A minibinder against a winged helix-turn-helix regulator

An arginine sat among the helical residues of this site, a positive charge with leucines and a tryptophan for neighbours. The target was a winged helix-turn-helix transcriptional regulator from Actinomycetes, and the binder a 76-residue helical miniprotein. Every structure and outcome here was computed, and none was measured.

Target sequence: MADLEPLTATEEAFWRALMRIVLTLPRHLHNDMVRATGLSSSEYTVIMNLSEAPNRQLRMADLASATGLSPSRTTRVVDDLENRGLVTRRTSSADARSNLAEITAQGLTKLRSAWPSHLSSVRNRVLDHVDPRTLTKAAQALEAVAAQLENDRA

Starting binder: MTKFEKAWKLLEKMIKLYKKSGKAFEAYGNFEVGLKKLGLSKEEYKKIYDEFIDYLEKNGLEALADIFKFFRKELN

Predicted structure:
């Protein structure tokens, strides 16, 4: 601790702005998604992660990890999505005690129909407020931090 | 530029986004927003998707090809 340096004014300003974004932006994007699609944040996050997964399926435990939801919350969200025909479940061929969740054709079509509204939300909440001349540098800085966090063992 | 030339530029942009992000469905979403602005007929959509599926498979971009195959079936 003797070699710890305090934040500069610029570093402090950057950190505070980042934390304000982290604490508020997800709720705004979520609310916009619910209005556009009728899906809750958890439902959207589940089917988006399934859409990006290999074979568009994940084990329930992996889905919980990818979405940041508890196992019980993940099960409830998947139940709701399954009742709506957006997701199915089946027993894993590799482990009969594991369930795989898979996004259906209806689920992919739901995500597809939502994408224009999602893009509009990203522009309205974030990109319209950023000077285009700064975007490359801002993206590089944020990407460096994000990459380090993704590579770090937690 | 013709509609088909514009569609190919959209495909190139989508591939670039996918290679940078690893997010095939999000890259496809950006592509489709642009594609819808071209005012293509149903037959033009089918032709473009068939050509793009072939291109993506030949270039080892299977995640993107699979998305195109899925939505191609909705055009029938």

That arginine was R112. From the binder's helix 2, F25 lay against target L111 and R112, E26 against M48 and W115, and V33 against P116 and L119. The backbone of binder A24 and F25 hydrogen-bonded to target E52, and that of G29 to W115. From helix 4, F70 covered target A105 and L108, and F71 met R112. Binder E32 and E74 formed salt bridges with the arginine.

1. If I had to sum up the prediction for K20E/F25W in a word, it would be neutral. The tryptophan kept the backbone hydrogen bond to target E52 and the contact with L111, but leaned on S51 and E52 instead of R112. Binder position 20 made no lasting contact with either charge. The starting sequence remained the working design.

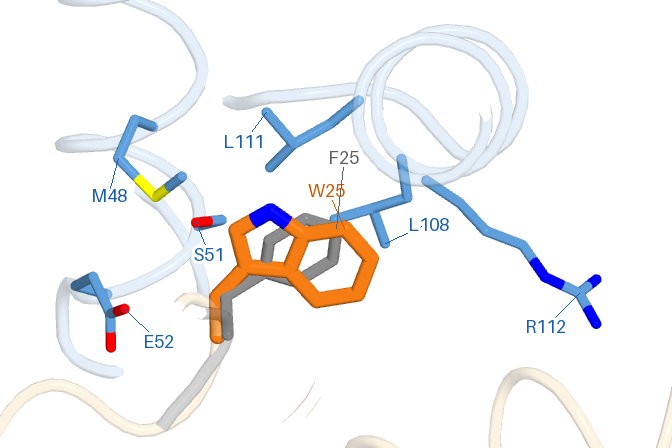
F25W near target S51, E52, L111 and R112, with the old side chain gray, the new one orange and the target's residues blue. In every panel, a dashed line is a polar contact in that particular model; only those that persist from model to model count as bonds in the text.

2. The N30I/F70Y/F71E mutant showed reduced predicted binding. Binder N30 had rested on target W115, F70 on A105 and L108, and F71 on R112. The mutant could not be placed reliably, leaving no new contacts to inspect. Losing the ring at 71 may have cost packing, but any of the mutations could have been responsible.

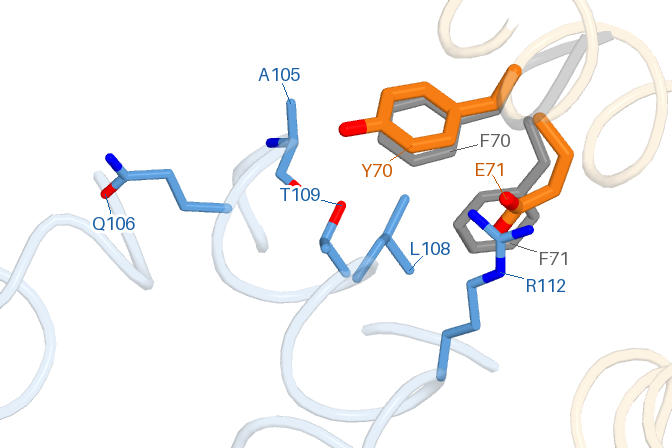
F70Y/F71E laid onto the earlier design's pose, beside target A105, L108 and R112.

3. E26K/G29K/V33E was predicted to make the binder inferior to the working design. The original residues had lined target M48, W115, P116 and L119, and no dependable arrangement emerged without them. I suspect that this largely hydrophobic surface poorly accommodated the new charges at 29 and 33, though the reversal at 26 could also have mattered.

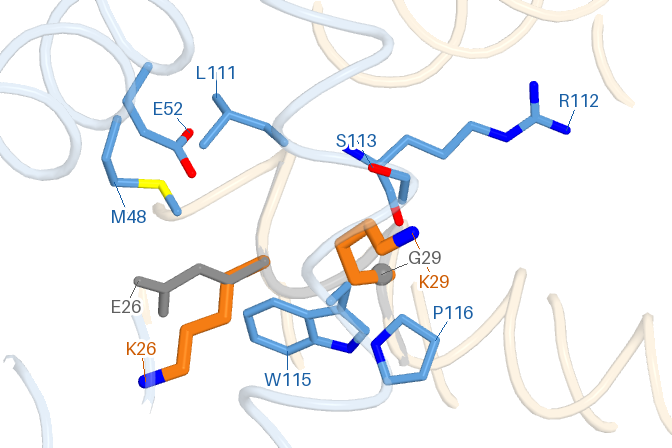
E26K/G29K superimposed on the earlier pose, with target M48, E52, R112 and W115.

4. The binder bearing E32Q/D66P underperformed the working design in the prediction. Its position on the target was uncertain. Glutamine removed the charge that had paired E32 with target R112, while proline, replacing an aspartate that only grazed target R56, may have distorted helix 4. The effects could not be separated.

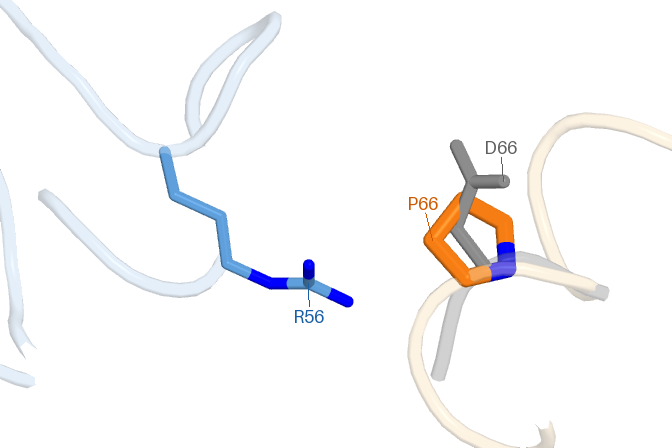
D66P laid onto the earlier pose, near target R56.

5. In a word, the prediction for V33R was worse. The valine had nestled against target P116 and L119, whereas the arginine mutant had no well-defined placement. A long, charged side chain was probably a poor substitute for a compact hydrophobic one on that nonpolar patch.

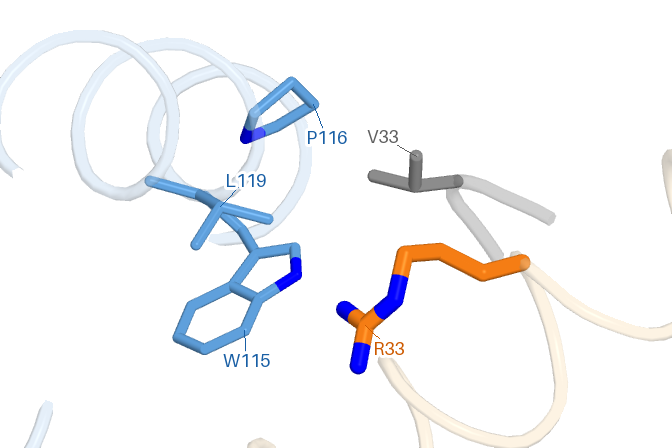
V33R with target W115, P116 and L119.

6. The F25R mutant showed weaker modelled binding. The phenyl ring had lain against target L111 and R112, and its replacement left the binding geometry unresolved. Bringing a positive charge next to both a leucine and another arginine seemed the likely problem.

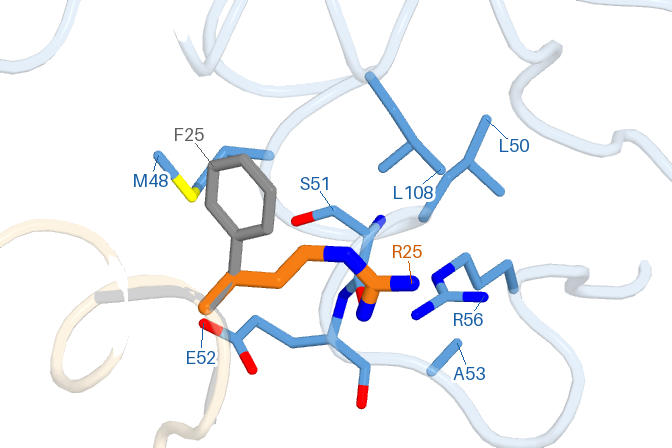
F25R superimposed on the earlier pose, among target M48, S51, E52 and R56.

7. For predicted binding, F25M/Y45E made the binder superior, and it became the working design. Methionine kept the backbone bond to target E52 and fitted against M48, S51 and L111, giving up R112, while binder N30 left target W115. The flexible side chain may have suited that recess. Position 45, on binder helix 3, had no persistent contact before or after, but its new negative charge could have acted at a distance, so I could credit neither mutation alone.

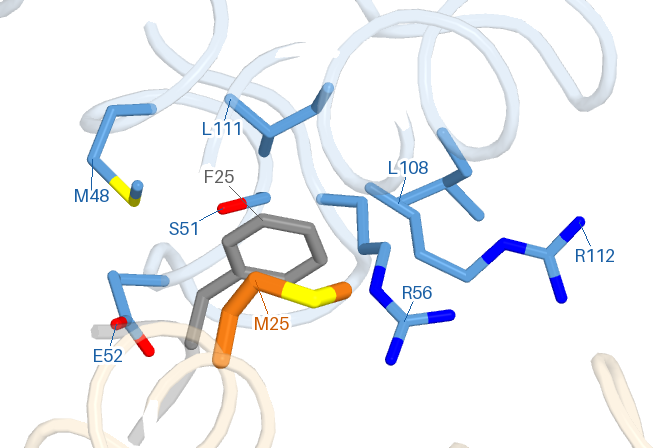
F25M among target M48, S51, E52, L111 and R112.

8. The binder bearing A24N was predicted to underperform the working design by a wide margin. Alanine, at the start of helix 2, had bonded to target E52 through its backbone, and the mutant yielded no trustworthy complex. Asparagine is larger and has different backbone preferences, so it may have disturbed that close approach.

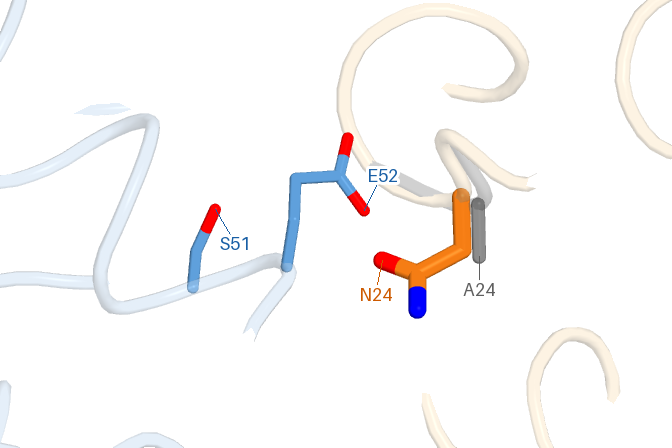
A24N laid onto the earlier pose, next to target S51 and E52.

9. I would sum up the computed result for V33I/E74S as far worse. Binder V33 had touched target P116 and L119, while E74 had hydrogen-bonded to T109 and paired with R112. The mutant's contacts could not be assigned. Serine lacked glutamate's reach and charge, which made it my first suspect, but crowding by isoleucine could not be excluded.

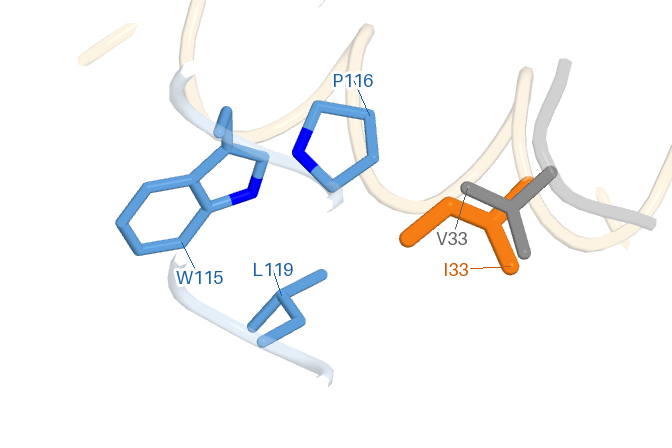
V33I beside target W115, P116 and L119.

10. The F71Q mutant showed greatly reduced predicted binding. In the working design the ring lay against both target L108 and R112, and with glutamine no convincing placement was found. A flexible amide presumably could not replace the broad face offered to the leucine and to the arginine's long side chain.

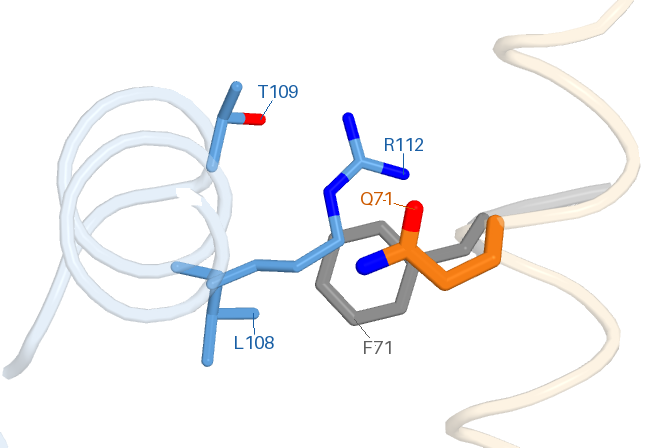
F71Q superimposed on the earlier pose, with target L108, T109 and R112.

11. I67L made the binder superior to the working design in modelled binding, and was carried forward. On helix 4, isoleucine had only brushed target R56, whereas leucine settled against L108. Binder M25 also picked up contact with target R112. The isomers differ in where they branch, so the gain probably came from putting the same hydrophobic bulk where the target could meet it.

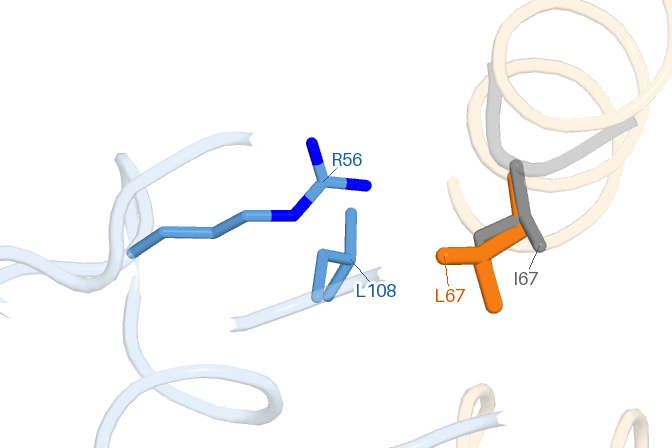
I67L near target R56 and L108.

12. The binder bearing E74H fell far short of the working design in the prediction. Glutamate had rested against target T109, hydrogen-bonded to it and formed a salt bridge with R112, while histidine held no stable contact at all. This single mutation argued that those interactions mattered, and strengthened my suspicion of the earlier serine.

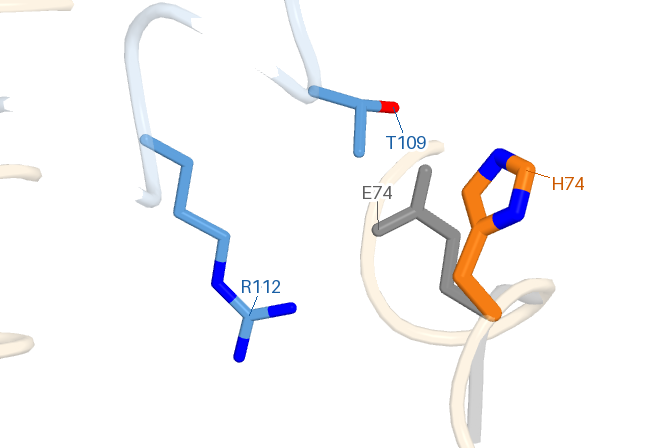
E74H beside target T109 and R112.

13. My word for the predicted effect of M25F would be neutral. Phenylalanine preserved methionine's contacts with target M48, S51, L111 and R112, along with the backbone bond to E52, and also reached L108. That extra contact brought no evident gain. With leucine at binder position 67, either side chain seemed adequate, and methionine stayed.

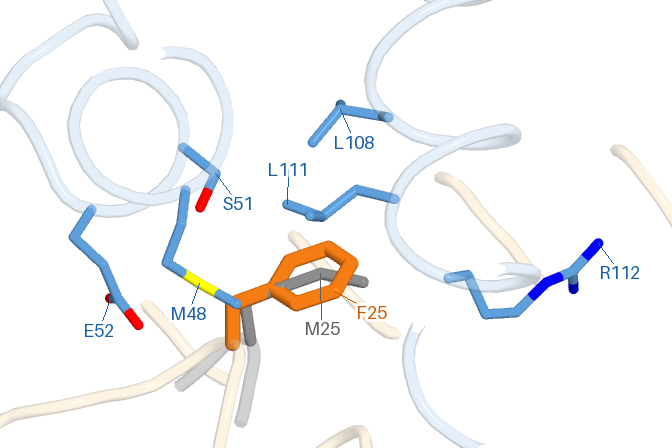
M25F among target M48, S51, L108, L111 and R112.

14. The M25F/L67I mutant showed much weaker computed binding. Isoleucine withdrew from target L108 and again merely skimmed R56. F25 held L111, R112 and the E52 backbone bond, but missed M48 and S51. Binder F71 also lost target L108, and binder E26 lost a backbone hydrogen bond to E52. Since M25F alone had been neutral, this pointed to L67I, at least alongside F25, and suggested that the leucine helped seat both helices.

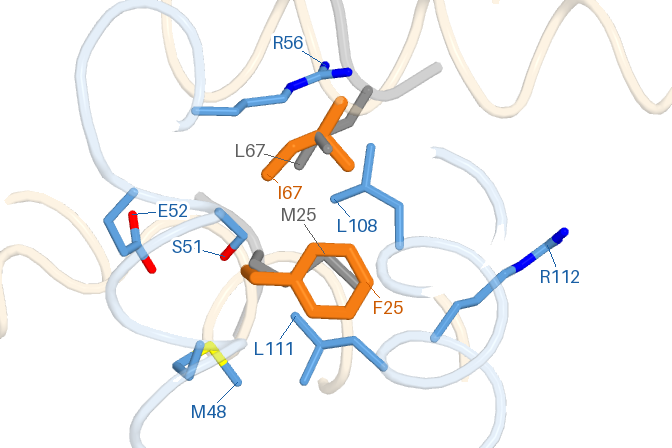
M25F/L67I with target M48, E52, R56, L108 and R112.

15. In terms of expected binding, G29L was superior, and it joined the working design. Glycine had offered a backbone hydrogen bond to target W115, whereas leucine laid a side chain against R112 and W115. Binder M25 shifted from R112 to target E52 and L108, binder Y28 left R112, V33 left target P116, and binder K36 brought its like charge near R112. I inferred that the new packing, perhaps helped by a steadier helix, outweighed those costs.

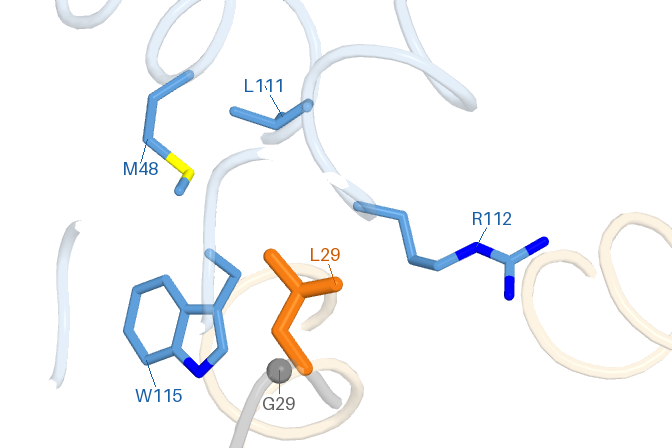
G29L among target M48, L111, R112 and W115.

16. The binder bearing F70Y underperformed the working design as modelled. Tyrosine retained target L108 but lost A105, and binder M25 came away from target L108 and L111. The added hydroxyl may have been awkward against the small nonpolar alanine, nudging the binder enough to loosen helix 2.

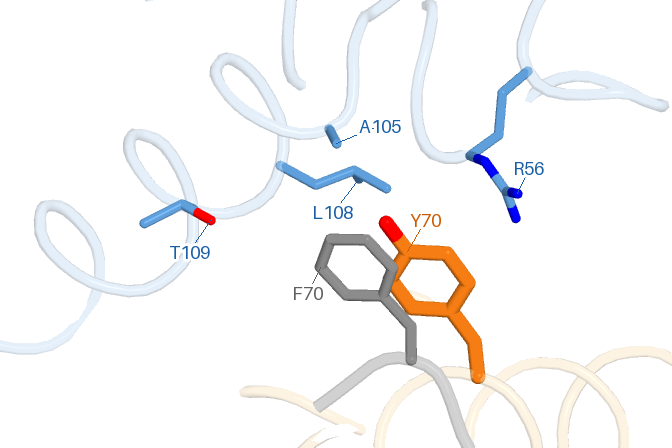
F70Y beside target A105, L108 and T109.

17. Summed up in a word, the prediction for K20R/E32D/F71Y was better, and all three mutations were kept. Y71 preserved the packing against target L108 and R112 and added a hydrogen bond to the L108 backbone. D32 maintained the salt bridge to R112, and R20 made no lasting contact. Binder E45 now paired with R112 too, and E74 packed against target T109, though M25 lost L108. The hydroxyl was an attractive explanation, but its effect was not isolated.

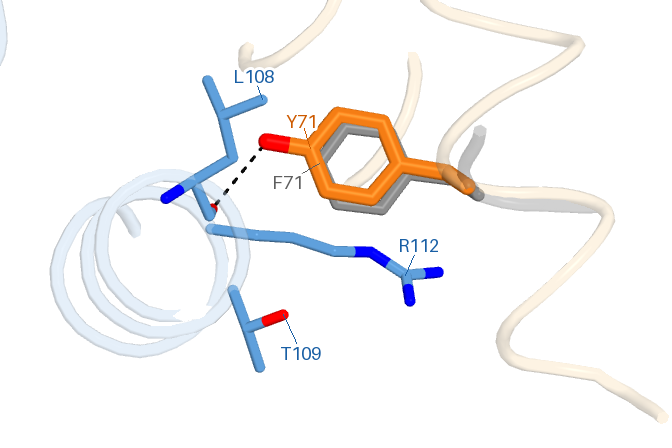
F71Y with target L108, T109 and R112.

That mutant was the best design overall. It carried K20R/F25M/G29L/E32D/Y45E/I67L/F71Y, was predicted to bind far better than the start, and had a confidently modelled interface.

Final binder: MTKFEKAWKLLEKMIKLYKRSGKAMEAYLNFDVGLKKLGLSKEEEKKIYDEFIDYLEKNGLEALADLFKFYRKELN

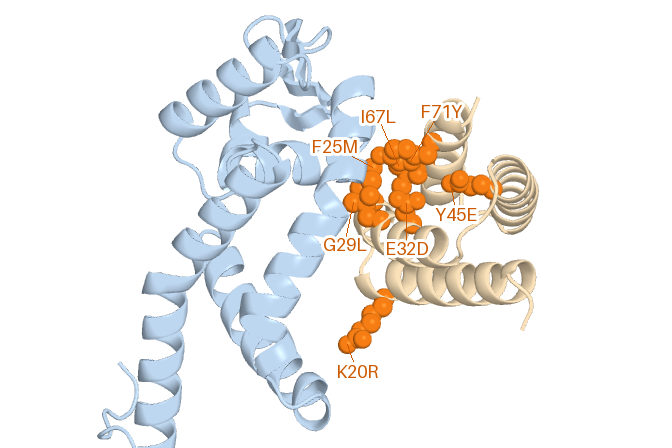
The whole final complex, with the target pale blue, the binder pale orange and side chains that differ from the start as orange spheres.

What the predictions favored was a binder that surrounded target R112 with both acidic and hydrophobic side chains. Binder D32, E45 and E74 supplied the charge, while L29 and Y71 supplied packing. Either acid served at 32, and position 74 did best with glutamate, which also reached target T109. Position 71 called for an aromatic ring. Around target L108, the preference was for leucine over isoleucine at binder position 67 and phenylalanine over tyrosine at 70.

Along binder helix 2, the predictions favored a small alanine at 24, where the backbone approached target E52, and a large hydrophobic residue at 25, whether methionine or an aromatic. Leucine at 29 suited target W115, and valine at 33 suited L119 and P116, the latter back in contact in the final complex. The things to avoid were arginine at binder positions 25 and 33, asparagine at 24, and loss of the ring at 71 or the acid at 74. Lysine at 29, glutamate at 33 and proline at 66 also looked unpromising, though each was tested only alongside other mutations.